# Tuning a minibinder against a cupin domain protein

The target is a cupin domain-containing protein from Betaproteobacteria.

Target sequence: MRPAVLLLGLCLSLGCAAQPEPIRPEAQPWFSPPQLPGLRAAWLLGSEKGAGPYVLRVQLEAGTRIPPHTHPDTRHSTVLRGTLYVGFGGAVDEARWVAVPAGALYVAPAGVPHWLWAKDGEVEYQETGSGPTGTLPIKPS

Starting binder: MKELKTLDELKKFFREHMGYSDEAAEITFKAAKEFNLSIEADFDKESGTPTLVLVPKKRRRRR

Here is the predicted structure of the unmutated complex.
Amino acid sequence: MRPAVLLLGLCLSLGCAAQPEPIRPEAQPWFSPPQLPGLRAAWLLGSEKGAGPYVLRVQLEAGTRIPPHTHPDTRHSTVLRGTLYVGFGGAVDEARWVAVPAGALYVAPAGVPHWLWAKDGEVEYQETGSGPTGTLPIKPS
Amino acid sequence: MKELKTLDELKKFFREHMGYSDEAAEITFKAAKEFNLSIEADFDKESGTPTLVLVPKKRRRRR
């Protein structure tokens, strides 16, 4: 008769726990929200609506501004390249920016209004947190 | 725009229109109160697409 039953058992011992490959940003589906020109992003892990850990890679063209907004979860944002300028509050204050250089991280606590700027050139950073997440815009005053 | 005044209204709007969880609604509602933001439903007049916007409330004078 067919020996297929024995072959299924052997497959589990060698191939089932295949070594994980690095999650490479260039292999992910990047997207550009139309309401945020100059921003593109890719989910490296998880998703916006999913529960549990997520990793979102973000790239900003030079001069890009992200207007005031909040997230329902706390985000940790590590700058990988360039300098990200961050301000806190519901309205942009051009005199109040915190520079976050490459290698540094900033935290946007859940519900806390903040705004971002690629003031000195393009910026790449990575956001992590525990989903579900999202972005809620704040109406300009 | 129409203000969503209760947590139940926000949960419903999140489920039906935004795909956000009940937990996300709870966090958003609590934070909006803390930061004196109203939570307002809006609809794109051309497409009818529902959105949600946070709106700064006028602050009472507290010193």

Nothing here is measured in a lab: the structures and the effect of each swap are all computed predictions.

## 1. T28->V

My guess, from the prediction, is that T28->V in the binder's second helix strengthens binding. The original threonine only grazes the target's P72 and L136, while valine settles against both. The two side chains have nearly the same shape, but valine has a methyl where threonine has a hydroxyl, which probably suits these nonpolar neighbors better. This mutant becomes the template, the design that further swaps are made on.

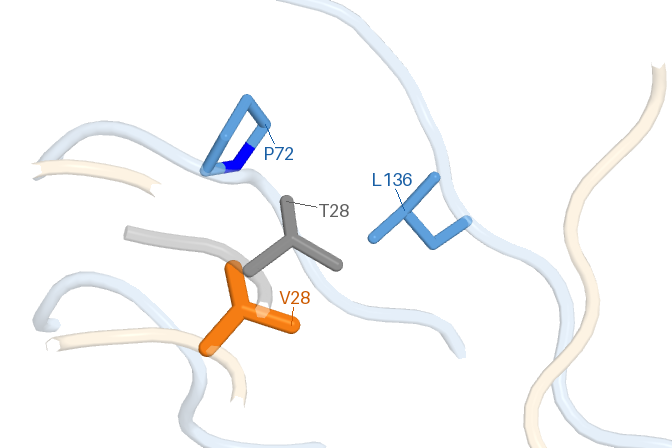
T28->V beside the target's P72 and L136, with the old side chain in gray, the new one in orange and target residues in blue. Only one of the repeated predictions is pictured each time, with dashes for its possible hydrogen bonds; some don't hold up in repeat predictions, and the text doesn't count them.

## 2. M1->A/L54->F

M1->A/L54->F against the template: a large predicted advantage to the template. The binder's M1 hardly reaches the target's K139, but L54, in the second strand, rests on T70, L136 and I138 and forms backbone hydrogen bonds with P137 and K139.

The mutant cannot be placed reliably on the target. A rigid phenyl ring might crowd that backbone pairing, though the two swaps are not tested separately.

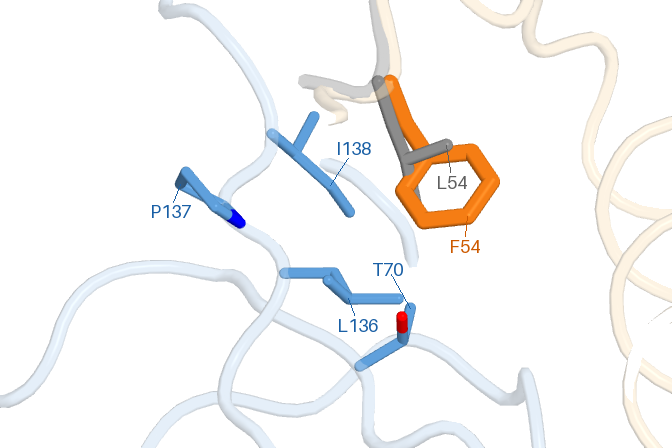
L54->F with the target's T70, L136, P137 and I138.

## 3. A31->T

The sequence containing A31->T is predicted to bind more loosely than the template. In the binder's second helix, A31 lies against the target's G111. Glycine has no side chain, so this is a close approach to the target's backbone, and a branched, polar threonine may simply not fit. With no trustworthy structure for the mutant, that remains an inference.

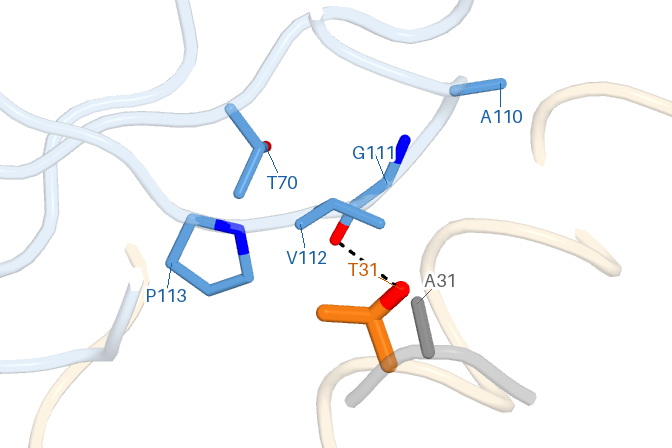
A31->T with the target's T70, A110, G111, V112 and P113.

## 4. L37->Q

Versus the template, the L37->Q mutant is predicted to be a much weaker binder. L37 belongs to the binder's first strand and leans on the target's I138, one hydrocarbon side chain against another. Glutamine brings an amide that needs hydrogen-bond partners, and isoleucine's side chain offers none. That mismatch is a plausible reason why no convincing complex emerges.

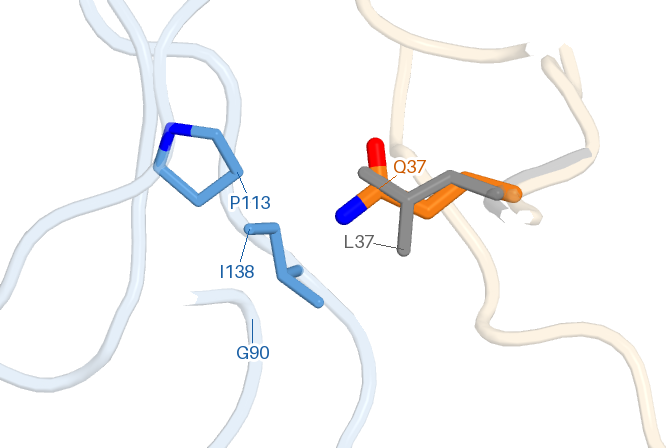
L37->Q with the target's G90, P113 and I138.

## 5. A24->P

Following A24->P, the modelled complex is less stable than the template's. Alanine here, early in the binder's second helix, brushes the target's P72, whereas proline sits against P132. The new contact does not explain the loss. Proline restricts the backbone and lacks an amide hydrogen, so it may disturb how the helix meets the target.

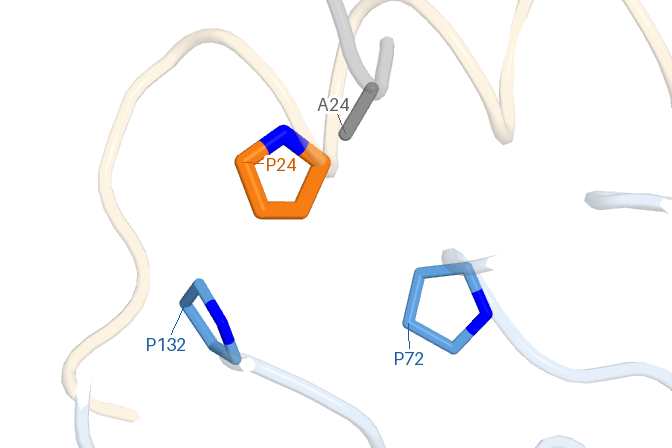
A24->P with the target's P72 and P132.

## 6. V55->W

Going by the prediction, my guess is that V55->W greatly weakens binding. V55 touches the target's K139 and directly follows L54, where the binder's second strand pairs with the target's backbone. Valine's compact, branched shape favors strands. Tryptophan is far bulkier and could upset the pairing, but the mutant's placement is too uncertain to show this.

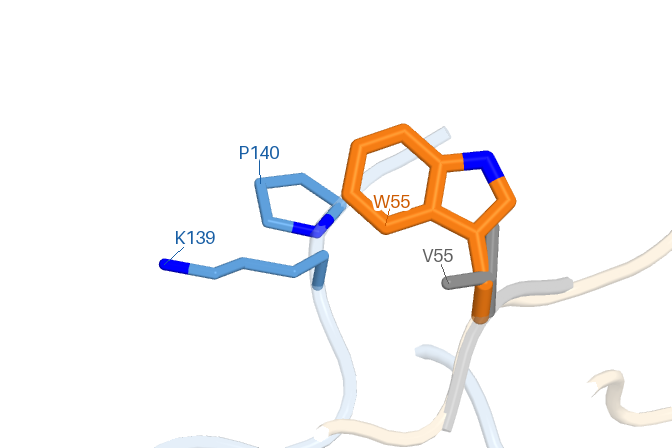
V55->W with the target's K139 and P140.

## 7. F35->Y

F35->Y against the template: the predicted advantage goes to the mutant. At the end of the binder's second helix, both rings lie on the target's V112 and P113, so the contacts alone do not account for the gain. Tyrosine keeps the aromatic surface and adds a hydroxyl, which may be comfortable at a partly exposed edge. The template now carries V28 and Y35.

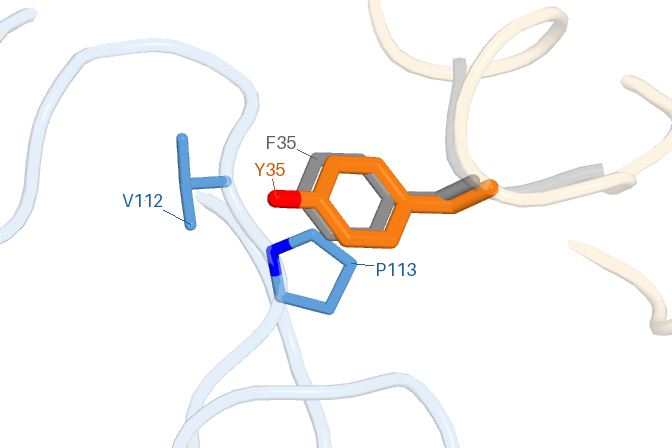
F35->Y with the target's V112 and P113.

## 8. P56->S

The sequence containing P56->S is expected to hold the target more loosely than the template does. At the end of the binder's second strand, P56 nestles against the target's I138, K139 and S141. Serine trades that packing for hydrogen bonds, made through its backbone to the backbone of K139 and to S141. Next door, the binder's V55 shifts from K139 to S141.

More hydrogen bonds need not mean a better interface. Proline's nonpolar ring and stiff backbone seem to be worth more here.

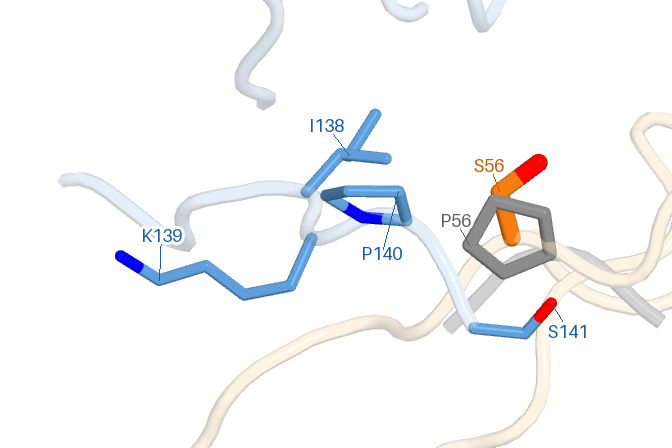
P56->S with the target's I138, K139, P140 and S141.

## 9. V28->F/Y35->F

Versus the template, V28->F/Y35->F is probably the weaker binder, according to the prediction. F28 keeps valine's contacts with the target's P72 and L136 and extends to T70, H71 and T135. F35 still covers V112 and P113.

Meanwhile, the binder's loop residue Y20 leaves P72 and P132 and loses its hydrogen bond to the T133 backbone. It now touches the target's G134 and E48, hydrogen bonding to the latter. The larger F28 may displace it, but Y35->F also undoes an earlier gain, so the loss cannot be pinned on F28.

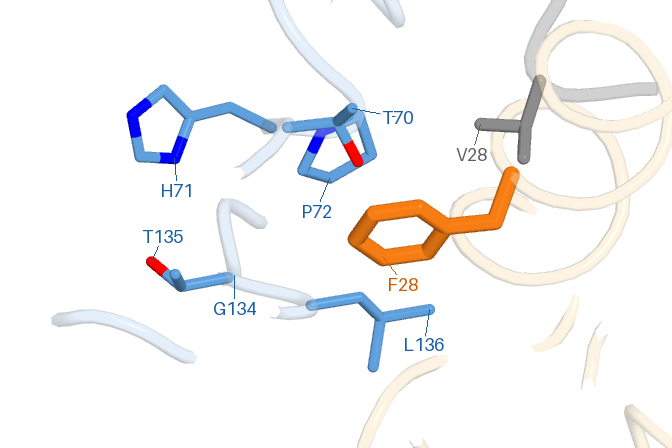
V28->F with the target's T70, H71, P72, G134, T135 and L136.

## 10. V53->L

Following V53->L, the complex is computed to be less stable than the template's. Valine, in the binder's second strand, contacts the target's P137. Leucine reaches both P137 and K139, and the binder's Y20 picks up a hydrogen bond to the target's K49. These additions leave the drop unexplained. One possibility is that valine, which branches closer to the backbone, holds the strand's shape better.

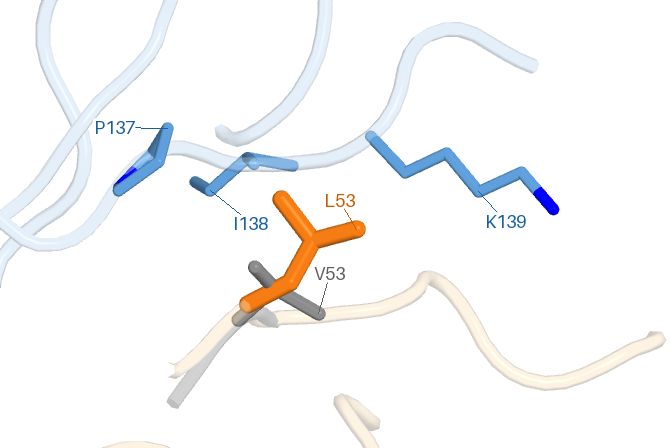
V53->L with the target's P137, I138 and K139.

## 11. I27->K/L52->V

My guess, based on the prediction, is that I27->K/L52->V greatly strengthens binding. Both positions keep their partners: K27 in the binder's second helix lies on the target's A110, and V52 in the second strand lies on L136. Around them, the binder's A24 now packs against P72 and Y35 reaches G89, while V28 lets go of P72 and L54 lets go of L136.

Lysine can pack with its hydrocarbon stem while leaving its charge in water, and the smaller, strand-friendly valine may let the binder reseat. Either swap, or both, could be responsible. The pair joins V28 and Y35 in the template.

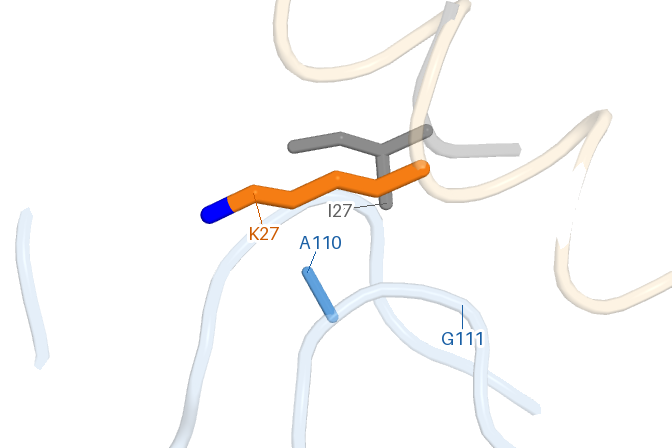
I27->K with the target's A110 and G111.

## 12. K45->P

K45->P against the template: a predicted tie. Position 45 is in a binder loop, and neither lysine nor proline makes a lasting contact with the target. Removing a charge and stiffening the backbone apparently matter little this far from the interface. The template keeps K45.

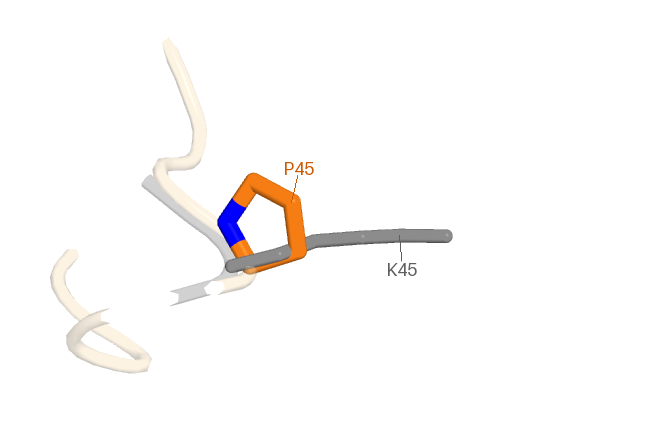
K45->P, with no target residue close enough to be drawn.

## 13. F14->W/Y35->W

The sequence containing F14->W/Y35->W is predicted to bind less tightly than the template. In the binder's first helix, F14 only skims the target's L136, while W14 presses on both L136 and P72. W35 retains tyrosine's contacts with G89, V112 and P113 and adds F88.

Elsewhere on the binder, V28 moves from L136 to G111, L37 gains P113, and P56 loses S141. The two large rings may push the interface out of its preferred fit, though this mutant alone cannot apportion the effect.

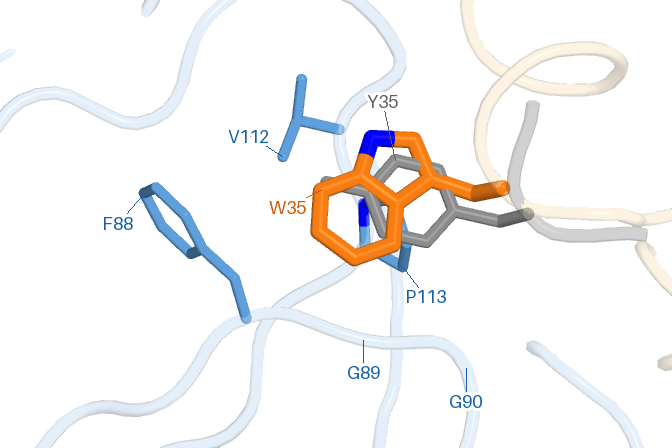
Y35->W with the target's F88, G89, G90, V112 and P113.

## 14. F14->W

Versus the template, F14->W on its own is also predicted to be the weaker binder. Tryptophan again turns a glancing contact with the target's L136 into packing on P72 and L136. The contacts offer no clear reason for the loss, although the bigger ring might strain the fit between the binder's helices.

Since this swap is costly by itself, the previous mutant tells us little about W35.

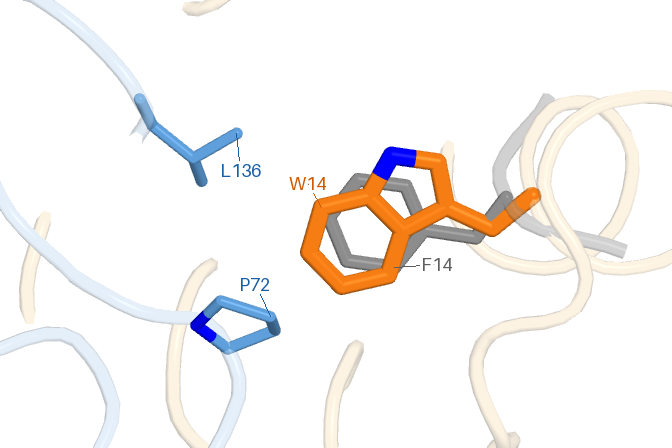
F14->W with the target's P72 and L136.

## 15. A31->L/P56->H

Following A31->L/P56->H, the modelled complex is far less stable than the template's. The mutant has no dependable position on the target. Leucine adds bulk where the binder's A31 meets G111, and histidine replaces the proline that fits against I138, K139 and S141. Both positions have already resisted other swaps, so either could contribute.

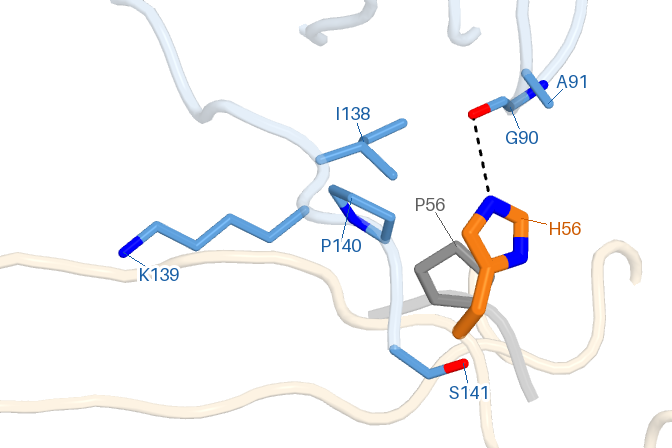
P56->H with the target's G90, A91, I138, K139, P140 and S141.

## 16. F14->R/E40->D

My guess from the prediction is that F14->R/E40->D sharply weakens binding. Both original residues are marginal contacts: the binder's F14 with the target's L136, and E40, in the first strand, with K139. Even so, the mutant yields no reliable complex.

Arginine puts a charge where an aromatic ring may support the binder's fold, and aspartate is shorter and less suited to strands than glutamate. Their effects cannot be separated here.

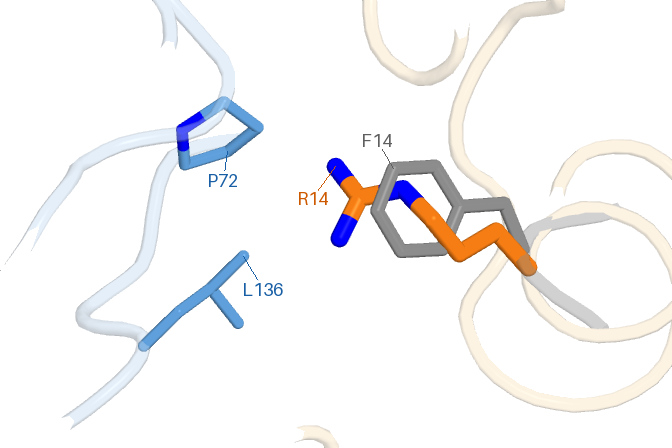
F14->R near the target's P72 and L136, with the mutant laid onto the template's pose.

## 17. A24->V/L54->I

A24->V/L54->I against the template: the prediction heavily favors the template. The binder's A24 sits on the target's P72, while L54 contacts T70 and I138 and pairs with the backbone of P137 and K139. The mutant's placement is uncertain.

Both swaps introduce a branch next to the backbone. That is often unfavorable in a helix, as at position 24, and at position 54 it changes the shape without changing the size. Either might spoil a close fit.

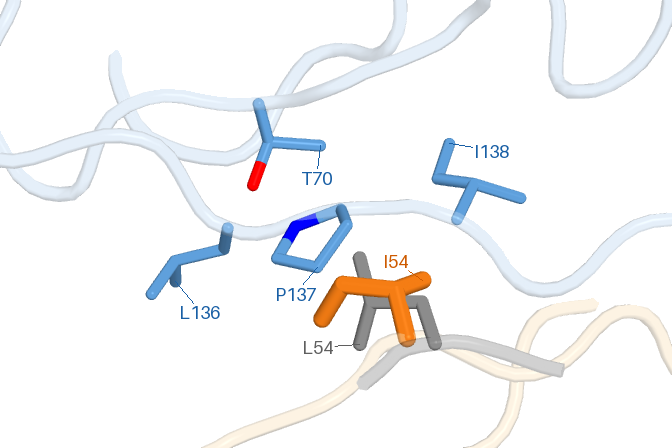
L54->I with the target's T70, L136, P137 and I138.

## The final design and what the target wants

The best design is mutant 11, which carries I27->K/T28->V/F35->Y/L52->V. It is predicted to bind far better than the starting binder, and its interface is modelled with confidence.

Final binder: MKELKTLDELKKFFREHMGYSDEAAEKVFKAAKEYNLSIEADFDKESGTPTVVLVPKKRRRRR

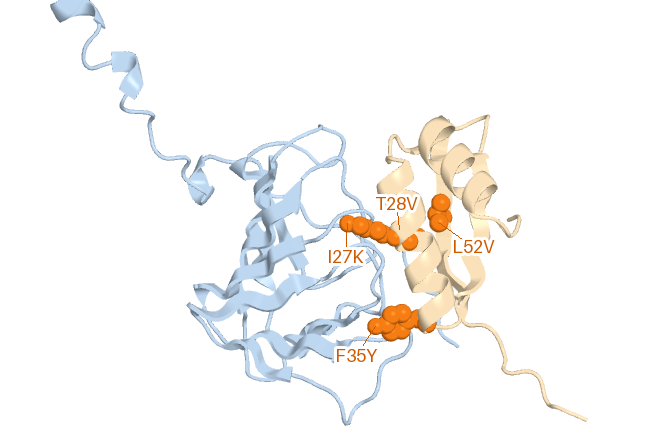
The final complex, with the target in pale blue, the binder in pale orange and the side chains that differ from the start as orange spheres.

The predictions favor a binder that lays a strand along the target's L136 to S141 loop segment. Binder L54 is central, with backbone hydrogen bonds to P137 and K139 and a side chain against T70 and I138. Around it, they favor compact valines at 52, 53 and 55, proline at 56, and a nonpolar L37 against I138.

On the binder's second helix, they favor small side chains in the middle: alanine at 24 against the target's P72, valine at 28 against L136, and alanine at 31 against G111. Tyrosine at 35 covers G89, V112 and P113. Lysine at 27 lies on A110, though its benefit is seen only together with V52. Just before the helix, Y20 rests on P72, P132 and T133 and hydrogen bonds to the T133 backbone.

The swaps to avoid, by these predictions, are extra bulk at binder positions 14, 31, 53 and 55, a polar side chain at 37, proline at 24, and serine in place of P56. L54 is safest left alone, although both of its replacements come paired with another swap. Several mutants gain contacts and still fare worse, so this target appears to favor a close, mostly nonpolar fit over larger side chains that simply touch more of it.